# Editing a minibinder against a Kangiella protein-tyrosine-phosphatase

The target is a protein-tyrosine-phosphatase from Kangiella sp. HZ709.

Target sequence: MITKTILKISFSTILQCHNKYKDDWGEFMSTILFVCLGNICRSPLAEGIFREKLKQHSLDGDFHLDSAAIKGYHVGKSPDKRAMMMAKINEYDISNLRAREITVSDFEKFDLIIGMDKKNIESLKDISPLIYHYKIKLMLDDYAPSLGLSELADPYKGNLNDFQTTIDHLEIACENLLKEFLEL

Starting binder: GPDLAAMSDLELAEYVWTLKMLLQMSRLRAKVGAWTGDREAVYAEYERRKARIMAEYNRASPFFADRLRRQ

Computed backbone of the complex, before any changes:
Amino acid sequence: MITKTILKISFSTILQCHNKYKDDWGEFMSTILFVCLGNICRSPLAEGIFREKLKQHSLDGDFHLDSAAIKGYHVGKSPDKRAMMMAKINEYDISNLRAREITVSDFEKFDLIIGMDKKNIESLKDISPLIYHYKIKLMLDDYAPSLGLSELADPYKGNLNDFQTTIDHLEIACENLLKEFLEL
Amino acid sequence: GPDLAAMSDLELAEYVWTLKMLLQMSRLRAKVGAWTGDREAVYAEYERRKARIMAEYNRASPFFADRLRRQ
């Protein structure tokens, strides 16, 4: 009675559960979530830098980007003032971003979930259902292996030079992330 | 394609995700190429790649649906 209907529903559910956003071609957008501990330093910078690289290729309408925190210490707050200052100096604007805590539904909604350090990866895997672990990536290890660094250091207790170093590393990683989408 | 019956649930989930990523990459390359090259030829190549990826996706989805139903 309902065998083909059941298969259609299951197929449609699988397809729709991954991503709700469609571009102007009627195709699924690429969806990326950047994650760090507090969502005020590293992950807002990653989001802003990657958004600007997308704009430079006229692809910002083809991606849905977001960032989130492992811990809700700063929910609702703007990025760290030093992050916003150094971003602006480097011609990125992150001032409109607001911190939020990651939710379990994020692992279904986003195609890629990118942590900044190994503690982020551990926390993401603790929160995430096992079936989504394959989409969890490490920012520098996966997208900037040429740096020889596995982790993007937390600049929170650092100085403005530490924030500039963070931006420099994220520029390399974001460039390579975009190249993975475009050059295969 | 690969032997879907031999895949674990985790392997099958990752495979389906990989097909979606390949489809997205093909679309994005076509959009960039259409802005800088022969739009008609770019669209034709995209449609061929989409058809191949979708065929494999359609082959894999019944296995995934059956596996979920049995668990």

All structures and binding effects described here were predicted by computation, and none was measured.

Step 1. M21V, R27N, R29F and V32M together gave a far poorer predicted binder. In the starting design these first-helix residues had all reached the target: M21 lay against D111, L112 and F181, R27 formed salt bridges with D23 and D62, R29 met L182 and L184, and V32 met L59. The variant could not be placed reliably, so no single edit could be blamed.

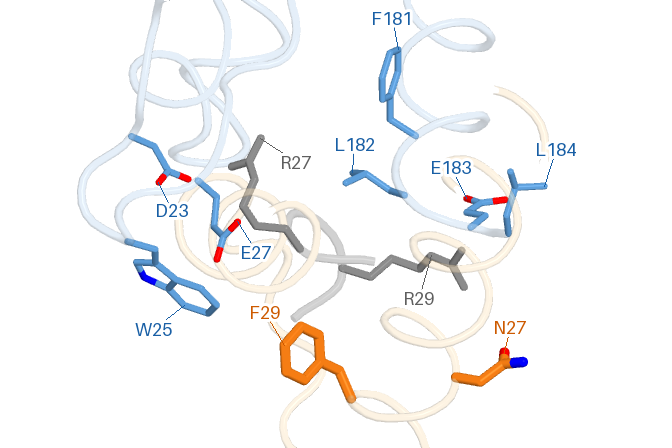
R29F and R27N on the earlier pose near target D23, E27, L182 and L184, with old side chains gray, new ones orange and target residues blue. Each close-up shows one of several predicted models, with close polar atoms joined by dashes; the text follows the consensus of the predictions, so the two can differ.

Step 2. With M25L, R27W, K50F and N58W, the modelled interface deteriorated sharply. Binder M25 had rested on target E180 and F181, while K50 and N58 had offered little contact. Losing R27's salt bridges may have contributed, but there was no trustworthy pose to inspect.

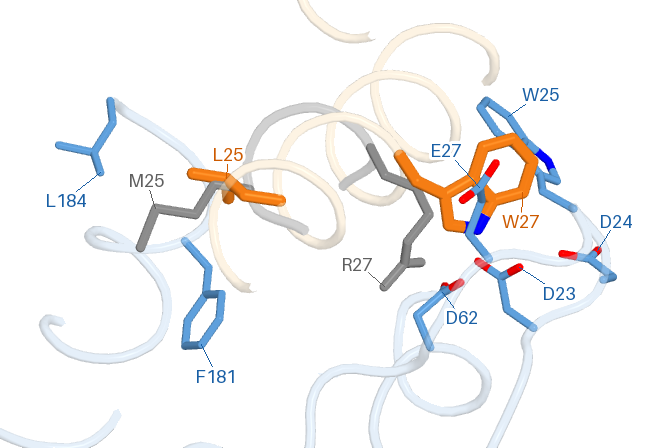
R27W and M25L on the earlier pose, near target D23, D62 and F181.

Step 3. L10E and M25K made a better predicted binder and were carried forward. Binder E10 stayed against target L130 but lost the leucine's contact with I131. K25 kept F181 and exchanged E180 for E183. Lysine plausibly suited this spot, offering a greasy stem to the ring and a positive tip to acidic surroundings, though neither edit was tested alone.

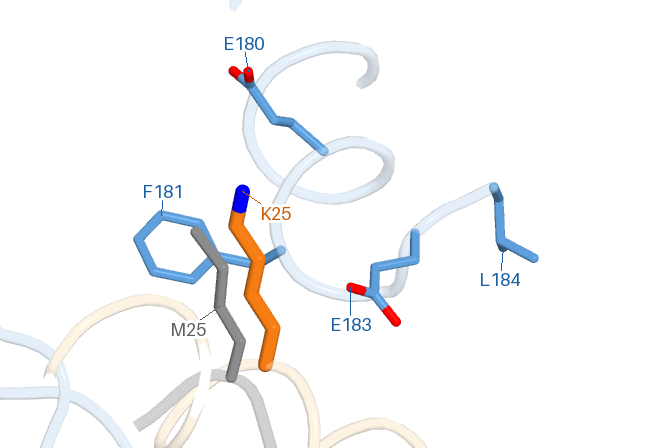
M25K beside target E180, F181 and E183.

Step 4. L23F with A65W was a poorer predicted binder than the best design so far. Binder F23 settled against target F28, which the leucine had only grazed, and W65 on the second helix brushed target I9. These added contacts did not explain the setback.

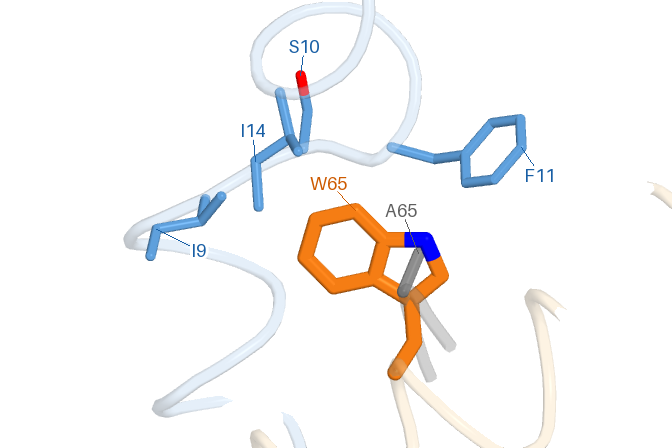
A65W near target I9, F11 and I14.

Step 5. Y46F caused the modelled interface to deteriorate. The second-helix ring still lay against target W25, but binder R27 lost its hydrogen bond to the backbone of target F28. The tyrosine hydroxyl may have helped organize this corner indirectly.

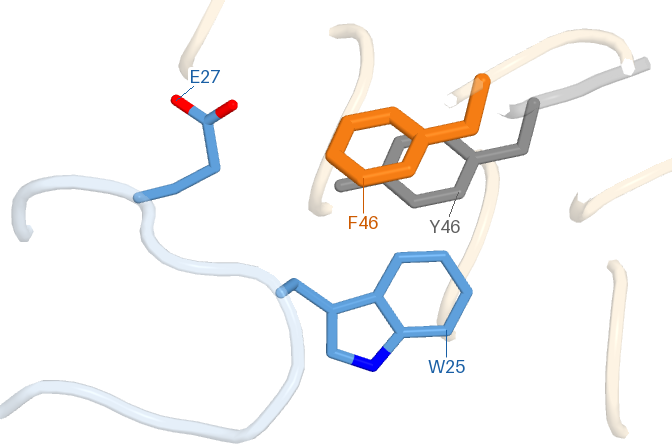
Y46F beside target W25 and E27.

Step 6. E47D left predicted binding essentially unchanged and was not kept. Neither acid made lasting contact with the target from this second-helix position, and the charge was conserved.

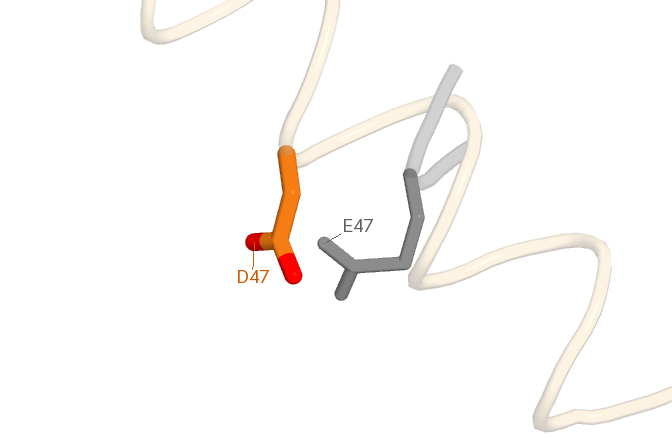
E47D, with no target residue close enough to draw.

Step 7. L23A and L68V produced a much poorer predicted binder. The leucines had only skimmed the target, L23 at E27 and F28 and L68 at I131, yet the variant had no dependable placement. Perhaps they supported the binder's own fold, since those light contacts hardly accounted for the loss.

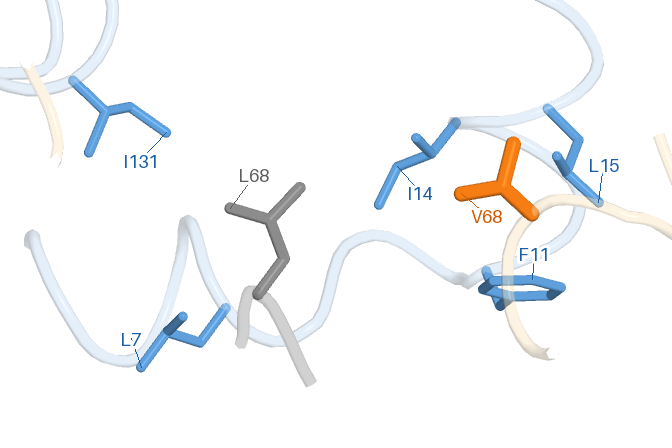
L68V on the earlier pose, near target F11, L15 and I131.

Step 8. After Q24K, W35R, G37Q and R48E, the modelled interface improved, and all four joined the best design so far. Binder K24 kept the glutamine's hydrogen bond to the backbone of target M29, and traded hydrogen bonds to S30 and D111 for a salt bridge with D111. R35 hydrogen-bonded to the backbone of target H57 and S58, where tryptophan had simply leaned on S58. Q37 and E48 made no steady contact. Binder K31 also gained salt bridges to target D23 and D24, while R27 lost its bridge to D62. The new basic side chains looked the likeliest contributors, but their effects were not separated.

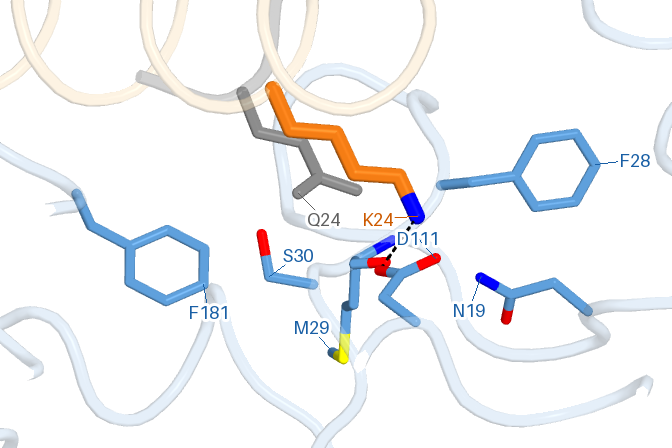
Q24K among target M29, S30 and D111.

Step 9. D9N made no appreciable difference to the modelled interface and was set aside. Both side chains only grazed target I131, suggesting that charge mattered little at this end of the first helix.

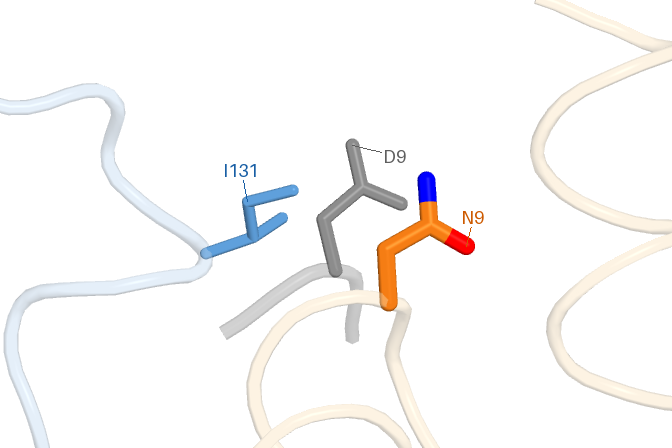
D9N near target I131.

Step 10. The pair K31P and Y57I yielded a far poorer predicted binder, with no credible pose. Binder K31 had bridged target D23, D24 and D62 while lying against W25, and Y57 had touched target F11. Proline removed the charge and probably disrupted the first helix, although the smaller side chain at 57 could also have hurt.

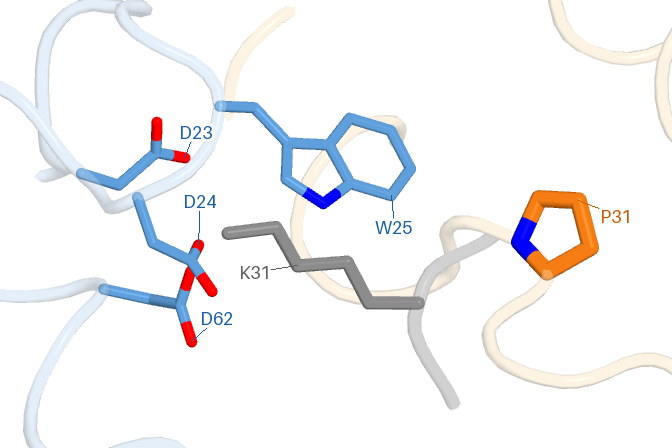
K31P on the earlier pose, facing target D23, D24, W25 and D62.

Step 11. P62R gave a better predicted binder and was retained. Neither side chain had a steady target contact, so the contacts offered no explanation. Removing proline may have steadied the binder's second helix.

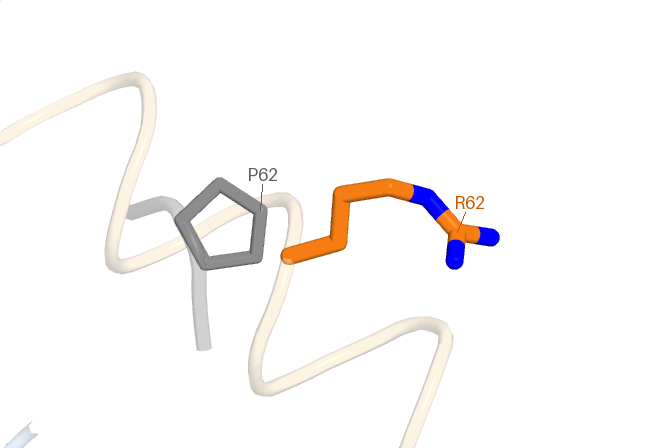
P62R, with no target residue within drawing range.

Step 12. When E10S, R27W, A30V and A65S were combined, the modelled interface deteriorated. The pose shifted, and binder W27 lay against target W25 and F28 and hydrogen-bonded to D62, but both position 27 and K31 lost their bridges to target D23. S10 only brushed target L130 and I131, V30 made no lasting contact, and S65 gave up the alanine's contact with target F11. The cost may have been spread over several sites.

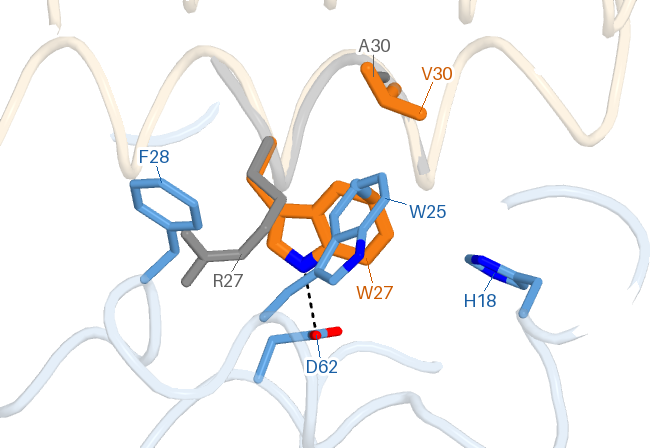
R27W and A30V near target W25, F28 and D62, with the old binder laid onto the new pose.

Step 13. R29Q plus R35N resulted in a poorer predicted binder. Binder Q29 kept target L184 and added hydrogen bonds to the backbone of L182 and E183. N35, however, no longer reached target H57 and S58, and binder K31 lost its bridge to target D23. Those losses apparently outweighed the gains.

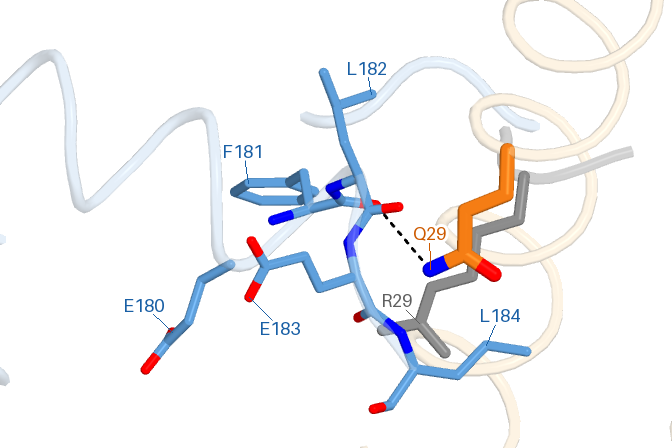
R29Q alongside target L182, E183 and L184.

Step 14. The modelled interface with A30Y and R35D deteriorated relative to the best design so far. Neither new side chain held on to the target. Aspartate was short and could not donate arginine's hydrogen bonds to target H57 and S58, a plausible cost. In the shifted pose, binder R29 and R49 bridged to target E183, but R27 let go of D23 and W25.

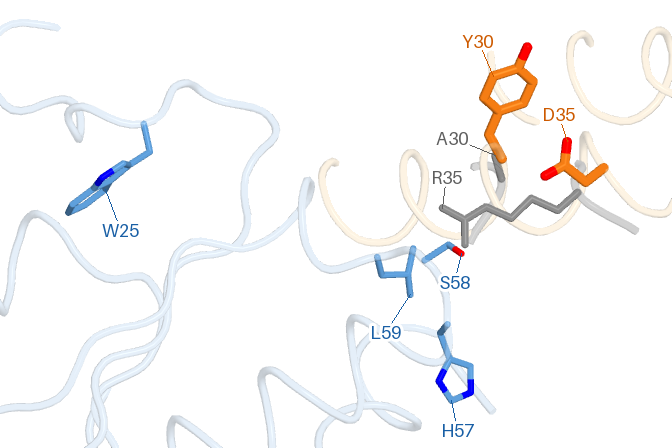
R35D and A30Y near target W25, H57 and S58.

Step 15. R27Y and K50R left predicted binding about level and were not adopted. Binder R50 preserved the salt bridge to target E27, and Y27 lay against F28. The pose moved, with binder K31 losing target D23 and D24 while R29 gained a bridge to E183. Arginine at 27 therefore seemed replaceable, at least in this pairing.

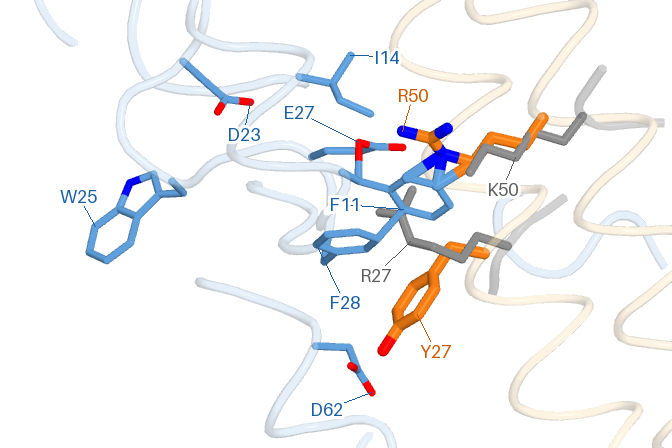
R27Y and K50R near target D23, E27 and F28.

Step 16. K25M and R35W, both returns to starting residues, made a poorer predicted binder. Binder M25 again met target E180 and F181, but W35 found no stable partner in place of H57 and S58. The pose shifted and binder R27 lost its hold on target W25, E27 and F28. This supported the basic residues at 25 and 35 as a pair, without ranking them.

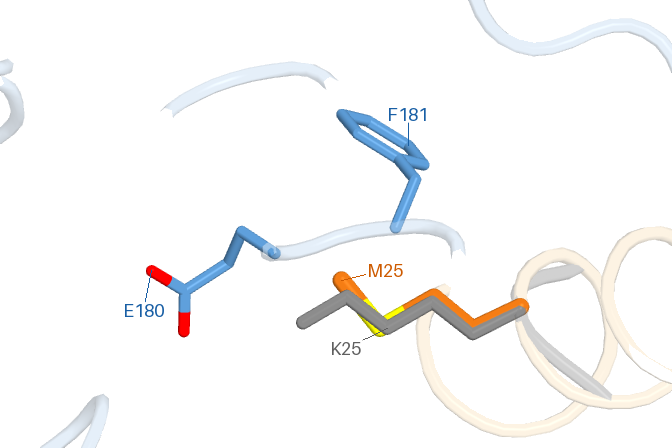
K25M beside target E180 and F181, with the old binder laid onto the new pose.

The best design overall came from step 11 and carried L10E, Q24K, M25K, W35R, G37Q, R48E and P62R. It was a far better predicted binder than the start, with a confidently modelled interface.

Final binder: GPDLAAMSDEELAEYVWTLKMLLKKSRLRAKVGARTQDREAVYAEYEERKARIMAEYNRASRFFADRLRRQ

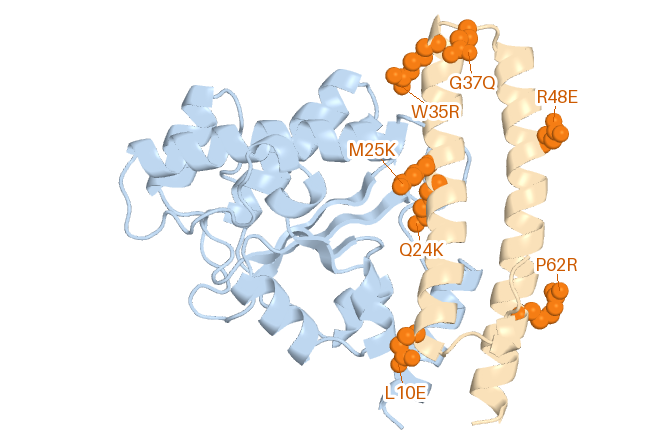
The final complex, with the target pale blue, the binder pale orange and side chains that differ from the start as orange spheres.

The predictions favored a first helix that combined nonpolar contacts with long basic side chains. Binder A13, W17, M21, L28 and V32 covered target I131, Y134, L112, F181, F63 and L59, though none was tested alone. Binder K20 and K24 paired with target D111, K31 with D23, D24 and D62, and R27 with D23, although tyrosine at 27 was tolerated alongside K50R. Lysine at 25 lay against target F181, and arginine at 35 reached the backbone of H57 and S58. On the second helix, the favored arrangement had Y43 and Y46 against target W25, a positive charge at 50 for E27, small A65 and nonpolar L68 against F11, and arginine rather than proline at 62.

The predictions disfavored removing the hydroxyl of binder Y46. With the caution that these came in combined edits, they also argued against proline at 31, replacing R35, trimming L23 and L68, and adding aromatic bulk at 23 and 65.